# Fitting a nanobody to a pentapeptide repeat protein

How does a binder grip a surface where strand backbone, greasy rings and acidic side chains lie side by side? Each asks for a different partner, and satisfying one can disturb the next. Our target is a pentapeptide repeat-containing protein, possibly a single domain of it, from unclassified Candidatus Peregrinibacteria.

Target sequence: MDVDAFIKFIETNDVLTGKFEFCRNEDLMDLDFVNKRFVDFELRGGDYASGSFINCTFDRVLFKDLTLVGVSFGNCDFIDCKLSNVESDFSLSNCRIGHFTTTQESF

Starting nanobody: QVQLQESGGGLVQAGGSLRLSCAASGSDSSISTADWDRQAPGKQRELVATISSSGITEYADSVKGRFTISRDNAKNTVYLQMNSLKPEDTAVYYCNALMISSSGIAKAYWGQGTQVTVSS

This is the structural model for those sequences.
Amino acid sequence: MDVDAFIKFIETNDVLTGKFEFCRNEDLMDLDFVNKRFVDFELRGGDYASGSFINCTFDRVLFKDLTLVGVSFGNCDFIDCKLSNVESDFSLSNCRIGHFTTTQESF
Amino acid sequence: QVQLQESGGGLVQAGGSLRLSCAASGSDSSISTADWDRQAPGKQRELVATISSSGITEYADSVKGRFTISRDNAKNTVYLQMNSLKPEDTAVYYCNALMISSSGIAKAYWGQGTQVTVSS
Repeated sequence: MDVDAFIKFIETNDVLTGKFEFCRNEDLMDLDFVNKRFVDFELRGGDYASGSFINCTFDRVLFKDLTLVGVSFGNCDFIDCKLSNVESDFSLSNCRIGHFTTTQESF
Repeated sequence: QVQLQESGGGLVQAGGSLRLSCAASGSDSSISTADWDRQAPGKQRELVATISSSGITEYADSVKGRFTISRDNAKNTVYLQMNSLKPEDTAVYYCNALMISSSGIAKAYWGQGTQVTVSS
């Protein structure tokens, strides 16, 4: 998917669903997701460093083959979230963690 | 560096029991959530059991009633008690965890795996 189309999709929708795929090193840095509800959402690939998720909800979400290093999550609710082959070191502030799994490729 | 180290695997006869341990070492971080996966030769890796930070557990249907995931937060360790083992449980078992530091930094870790072999 084209990066500009993805950014426009994020900007124009409060409830985010679908499957989105980028190269692992695709420059998606410094993106801010505010007041979003992710539902049945798969995000594959991309480097999201220095971005943020503020007041977001994650329900049946997969992050796969991507980088979240330096990403901050504030006031988020991780109802059901899976990380597969994700480079991490992200910050959590005032977040609720429900079902949250990490694994090597099996999903 | 922090690593998850699985232990407790080995060879056991069908109907026997094993207890796997997954210890996080070398960090000021604590285990938030954890899970056990397994992979048998020629098969895809499958989720076996999960445990949340509050202790809520879930299990794959193939192991319900036989396996129990638990945690000891003081030892920064997660366990998988495996009872009534079957040859079909033969696999490499992996521990995975989300670790959170005192400053709120989260990092996902994957263990190197421990072999469980169940003979008939």

All structures and effects here come from computation, and none from experiment. Numbering runs sequentially along each chain, without an antibody scheme.

At the start, the binder's CDR3 loop lies along the target's Ser88 to Leu92, while CDR1, CDR2 and the framework meet its His99 to Gln104. Each step mutates the template, meaning the best binder so far, and is compared with it.

## Step 1: D35H and A106V

What happens with histidine in CDR1 and valine in CDR3?

Prediction: the pair greatly impairs binding, so the template stays.

In the template, Asp35 hydrogen-bonds to the backbone of target Thr102. Ala106 pairs its backbone with target Asp89 and Phe90 and rests against Phe90 and Leu92. The variant has no reliable docked arrangement, and either mutation could be responsible.

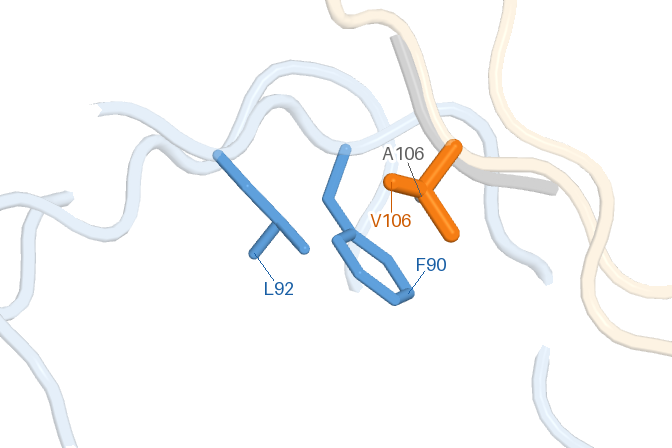
A106V beside target Phe90 and Leu92, with the old side chain gray, the new one orange and target residues blue. Each close-up shows one of several predicted models, with close polar atoms joined by dashes; some don't hold up in repeat predictions, and the text doesn't count them.

## Step 2: I56V and L98M

How do two conservative hydrophobic swaps, in CDR2 and CDR3, fare?

Prediction: this is a much poorer binder, and neither is kept.

The binder's Ile56 only grazes target His99, whereas its Leu98 sits against target Phe90 and Phe100. That makes the more flexible methionine a natural suspect, but the mutations come together and yield no trustworthy complex to inspect.

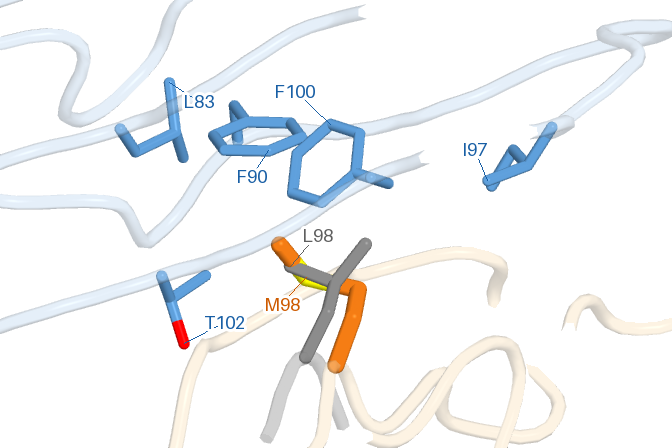
L98M among target Leu83, Phe90, Ile97, Phe100 and Thr102.

## Step 3: S52D

What does a negative charge at this CDR2 position do?

Prediction: binding is essentially unchanged, and the template stands.

Ser52 hardly reaches target Gly98, while aspartate lies against both Gly98 and His99. Meanwhile, the binder's Glu58 comes near target Asp80, and repulsion between these acids may offset the added contact.

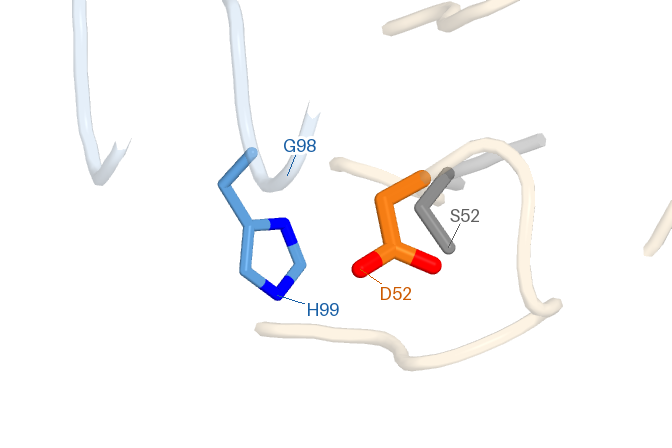
S52D next to target Gly98 and His99.

## Step 4: D35R and A106K

What follows from long, positive side chains in CDR1 and CDR3?

Prediction: binding is severely impaired, and both are discarded.

No credible complex forms in the model. Arginine reverses the charge of the binder residue that bonds to the backbone of target Thr102. Lysine brings bulk and charge to where alanine meets the target's hydrophobic Phe90 and Leu92. Either could be disruptive.

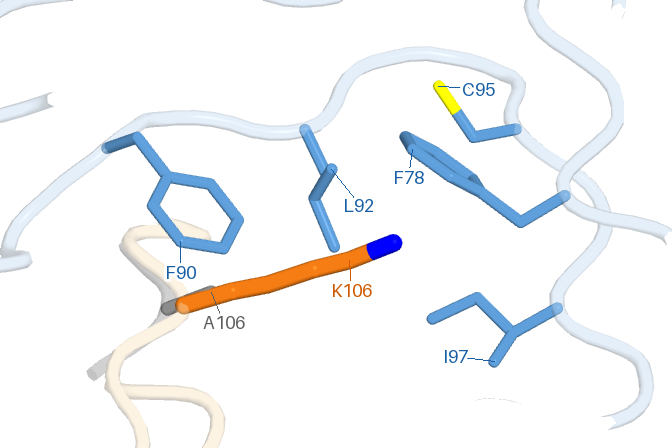
A106K laid onto the template's pose, with target Phe78, Phe90, Leu92, Cys95 and Ile97.

## Step 5: S32L

How does trading a small polar CDR1 residue for leucine turn out?

Prediction: S32L improves binding and enters the template.

Serine scarcely touches target Ile97, but leucine packs against it. Bringing two hydrophobic side chains together plausibly explains the gain, even though the binder's Asn96 and Ala108 lose their contacts with target Thr102.

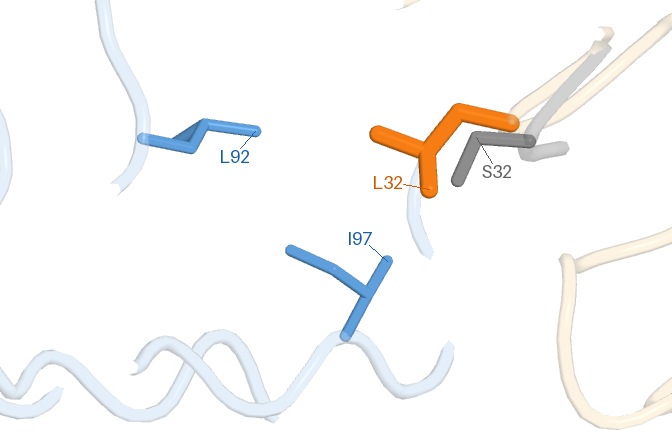
S32L near target Leu92 and Ile97.

## Step 6: E58L

And what about leucine in place of a CDR2 acid?

Prediction: it makes no real difference, so Glu58 remains.

The glutamate hydrogen-bonds to target His99 and packs against it, while leucine only brushes it. The binder's Asn96 and Ala108 recover their contacts with target Thr102, so loss and gain may balance.

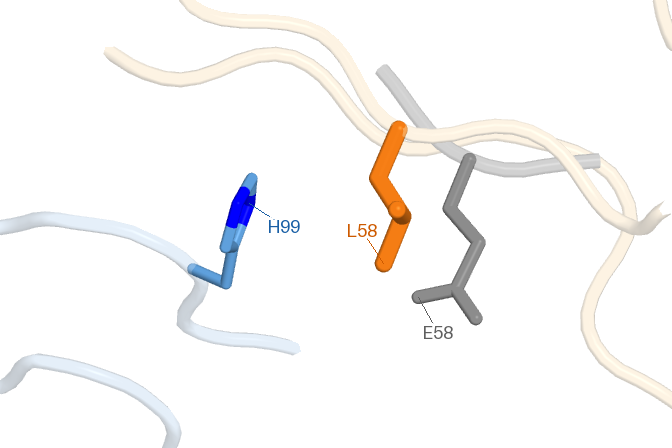
E58L beside target His99.

## Step 7: I56Y

What does an aromatic ring in CDR2 change?

Prediction: the variant binds about as well as the template, which is retained.

Here Ile56 leans on target Gly98, and tyrosine leans on His99 instead. One contact seems simply to replace another.

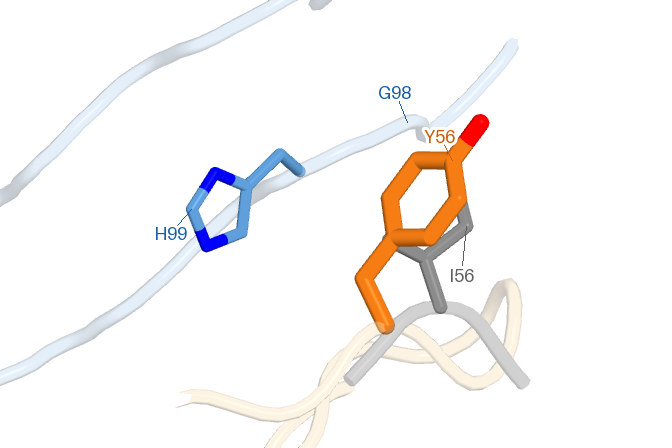
I56Y with target Gly98 and His99.

## Step 8: T50M and N96R

How does the binder respond to longer side chains in CDR2 and CDR3?

Prediction: the result is a far poorer binder, and the template holds.

The binder's Thr50 rests on target Thr101, and its Asn96 lies just within reach of target Thr102 and Thr103. Either replacement might crowd this strand, but without a dependable model of the complex the cause stays open.

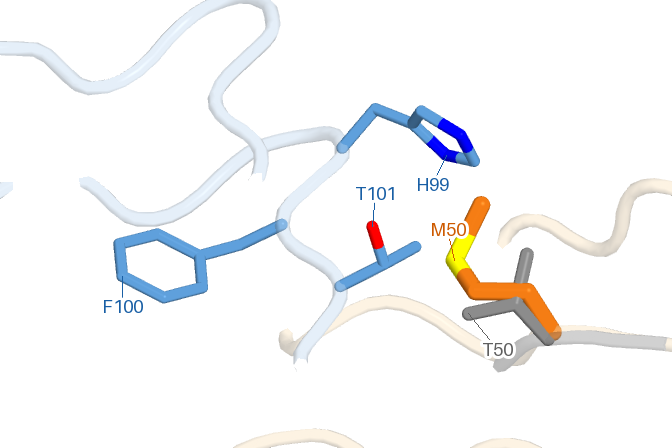
T50M laid onto the template's pose, near target His99, Phe100 and Thr101.

## Step 9: I105R

What happens when a CDR3 isoleucine becomes arginine?

Prediction: I105R gives a better binder and joins S32L in the template.

Isoleucine lies against target Asp89 and Ser91 without answering the acid's charge. Arginine keeps the packing on Asp89, forms a salt bridge with it and hydrogen-bonds to its backbone, which probably accounts for the gain. The binder's Lys107 gives up its own bridge to Asp89, while its Asn96 and Ala108 regain target Thr102.

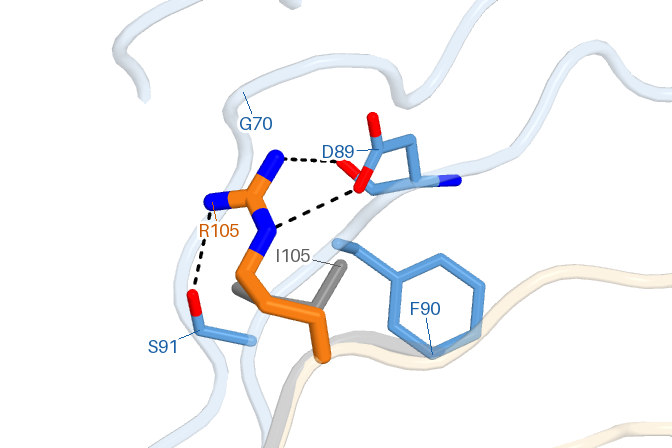
I105R among target Gly70, Asp89, Phe90 and Ser91.

## Step 10: R105S

How does serine compare at the same position?

Prediction: it impairs binding, so arginine stays.

Serine still hydrogen-bonds to target Asp89, but the salt bridge, packing and backbone bond disappear. Together with the previous step, this suggests that the acid favors a long, positive partner over a merely polar or greasy one.

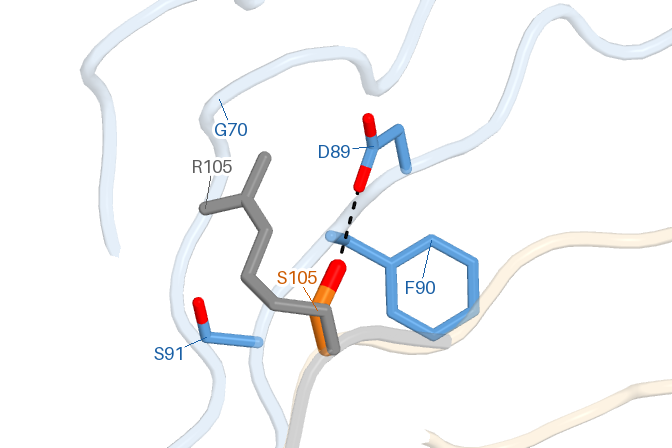
R105S among target Gly70, Asp89, Phe90 and Ser91.

## Step 11: G104Y and A106H

What comes of placing two rings in CDR3?

Prediction: they sharply impair binding and are dropped.

The binder's Gly104 pairs backbone to backbone with target Leu92, as its Ala106 does with target Asp89 and Phe90. Such pairing needs a close approach, which either ring might obstruct. The variant cannot be docked with confidence, so this remains an inference.

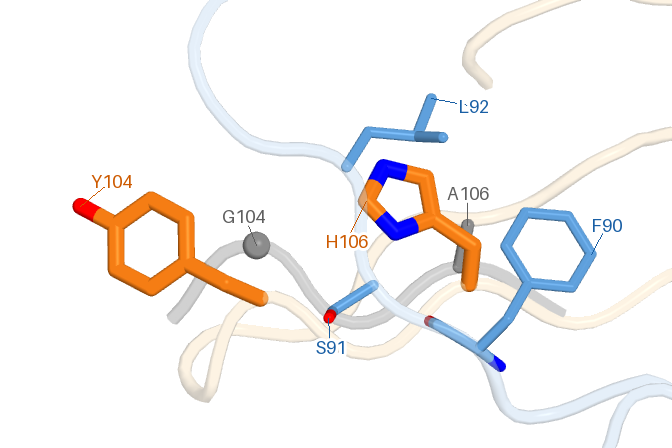
G104Y and A106H along target Phe90, Ser91 and Leu92.

## Step 12: L98F

How does enlarging this CDR3 leucine to phenylalanine work out?

Prediction: L98F is a poorer binder, and leucine is kept.

The ring retains target Phe90 and Phe100 and also reaches Leu83, Thr101 and Thr102. However, the binder's Asp37 loses its hydrogen bond to target Thr103, Asn96 loses its bond to the target's Thr102 backbone, and Asp35 leaves target Thr101. The extra bulk seems to add packing at the expense of neighboring polar contacts.

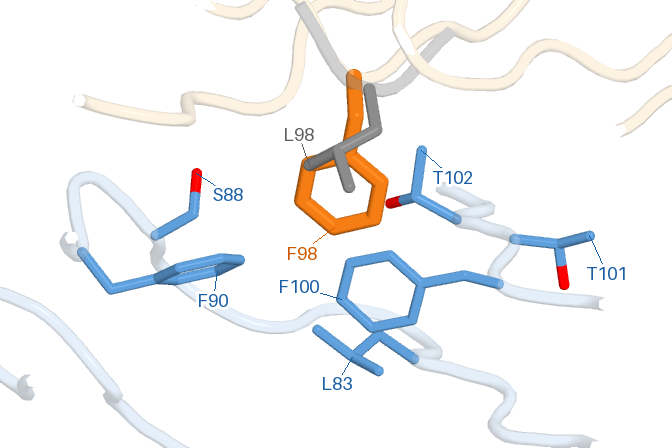
L98F with target Leu83, Ser88, Phe90, Phe100, Thr101 and Thr102.

## Step 13: I56N and A108T

What do asparagine in CDR2 and threonine in CDR3 do together?

Prediction: they greatly improve binding, and both pass into the template.

Asn56 packs on target His99, which isoleucine only skims in the outgoing template. Ala108 has a backbone hydrogen bond to target Ser88 and touches Thr102; Thr108 pairs backbone to backbone with Ser88 and leaves Thr102.

The whole binder also shifts. Its Thr33 trades a hydrogen bond to the backbone of target Phe100 for one to that of Thr102, and now packs on Thr101 and Thr102. Its Leu32 leaves target Ile97, and its Asp35 leaves target Thr101. The new seating may explain the gain, but neither mutation can be credited alone.

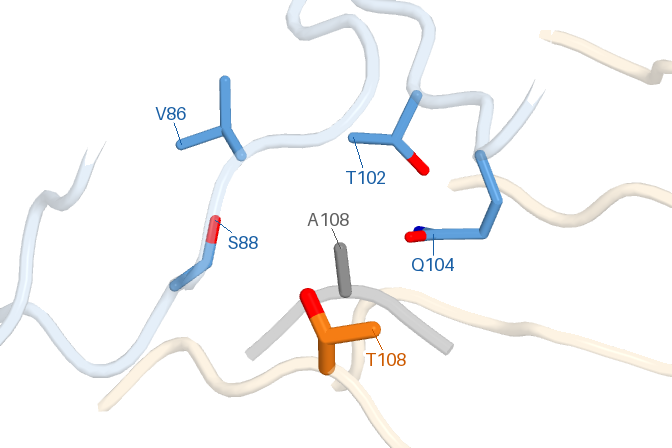
A108T near target Val86, Ser88, Thr102 and Gln104.

## Step 14: T33P

What is the effect of proline in CDR1?

Prediction: binding is strongly impaired, so Thr33 stays.

Proline still packs on target Phe100, Thr101 and Thr102. With neither a hydroxyl nor a backbone NH, however, it cannot donate a hydrogen bond, and the one to the Thr102 backbone vanishes. That loss, perhaps with a stiffer loop, is the likely cause. The binder's Leu47 and Leu98 also lose target Ser106 and Thr102, respectively, while its Ile100 gains target Leu92.

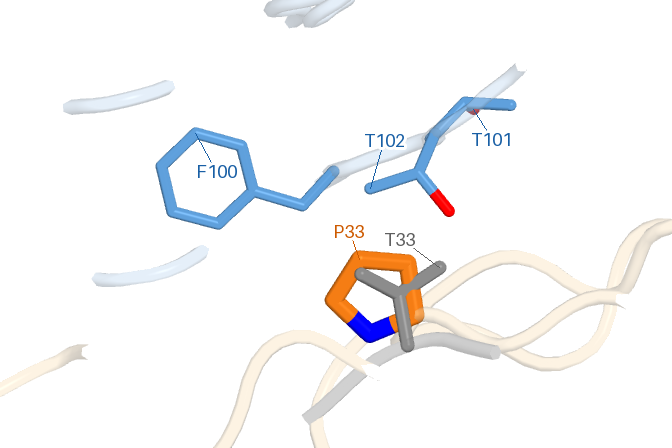
T33P against target Phe100, Thr101 and Thr102.

## Step 15: R105Y and A106Y

How do adjacent tyrosines in CDR3 perform?

Prediction: they make a much poorer binder, leaving the template unchanged.

No convincing complex emerges. Tyrosine cannot replace the salt bridge from Arg105 to target Asp89, and a ring may not fit where Ala106 pairs with target Phe90. Every enlargement of Ala106 so far accompanies a large predicted loss, though always alongside another mutation.

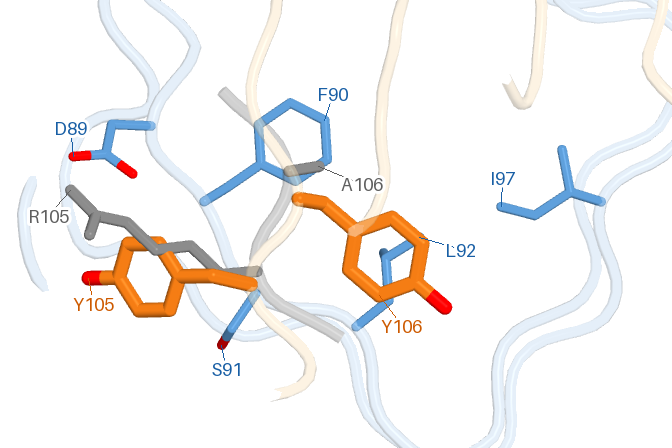
R105Y and A106Y with target Asp89, Phe90, Ser91, Leu92 and Ile97.

## Step 16: T108I

What if this CDR3 threonine becomes isoleucine, also branched but nonpolar?

Prediction: T108I heavily impairs binding and is not adopted.

Isoleucine packs on target Leu83, Ser88 and Thr102 and keeps a backbone bond to Ser88, but the backbone-to-backbone pairing goes and the binder moves. Its Thr33 leaves target Thr101 and Thr102 and bonds to the Phe100 backbone again, while its Asp35 takes over bonding to Thr102. The larger side chain appears to undo the seating reached in step 13.

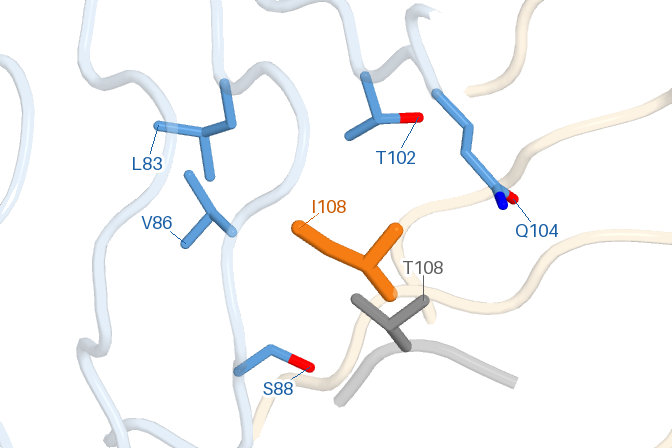
T108I among target Leu83, Val86, Ser88, Thr102 and Gln104.

## Step 17: E58A

What does trimming the CDR2 glutamate to alanine do?

Prediction: the variant is a far poorer binder, so Glu58 is retained.

In this template Glu58 packs on target Phe107, whereas alanine makes no lasting contact. The binder shifts, with its Thr33 returning to the backbone of target Phe100, its Leu32 to target Ile97 and its Asp35 to target Thr101. Leucine is tolerated here in step 6, so length may matter more than charge, although that comparison involves the earlier seating.

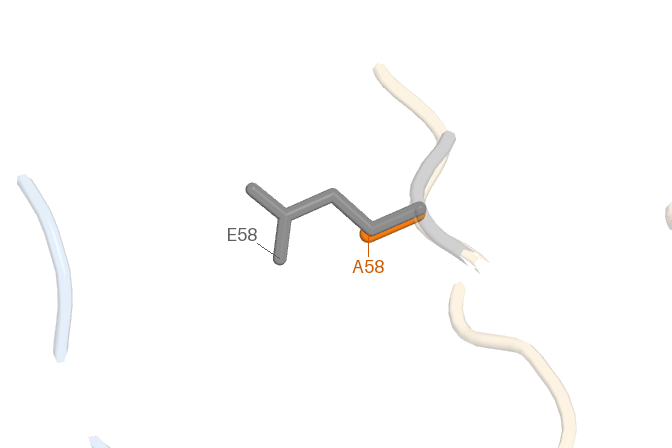
E58A with the template laid onto the new pose, and no target residue close enough to draw.

## The resulting design

The best design comes from step 13 and carries S32L, I56N, I105R and A108T. It is a far better predicted binder than the start, with a confidently modelled interface.

Final nanobody: QVQLQESGGGLVQAGGSLRLSCAASGSDSSILTADWDRQAPGKQRELVATISSSGNTEYADSVKGRFTISRDNAKNTVYLQMNSLKPEDTAVYYCNALMISSSGRAKTYWGQGTQVTVSS

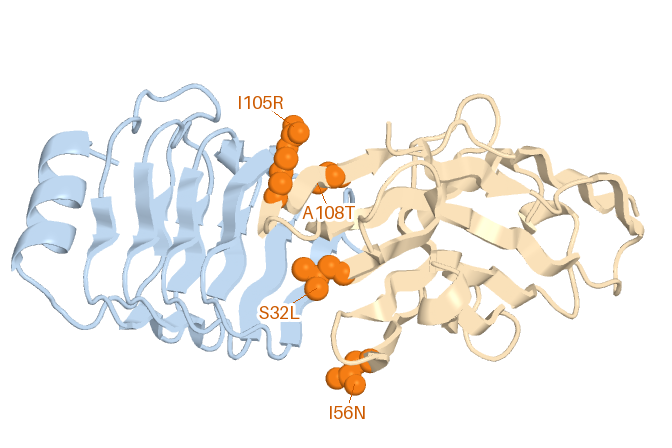
The final complex, with the target pale blue, the binder pale orange and side chains that differ from the start as orange spheres.

## What this target wants

Along the target's Ser88 to Leu92, the predictions favor backbone pairing through the binder's Gly104, Ala106 and Thr108, with a long positive side chain at 105 facing target Asp89. The target's Phe90 and Phe100 suit the moderate hydrophobic bulk of the binder's Leu98. Binder Leu32 also ends up against Phe100.

On the target's other stretch, the predictions favor a hydrogen-bond donor at binder position 33 for the Thr102 backbone, and a side chain at 58 long enough to reach target Phe107. Target His99 meets the polar Ser52, Ser54 and Asn56 of the binder, though the benefit of Asn56 is never separated from that of Thr108.

The predictions argue against proline at binder position 33, alanine at 58, phenylalanine at 98, serine at 105 and isoleucine at 108. Enlarging 104 or 106, or replacing Asp35, looks risky, on the evidence of paired mutations only. Added packing seems to help only when it preserves the seating that lets the backbone hydrogen bonds form.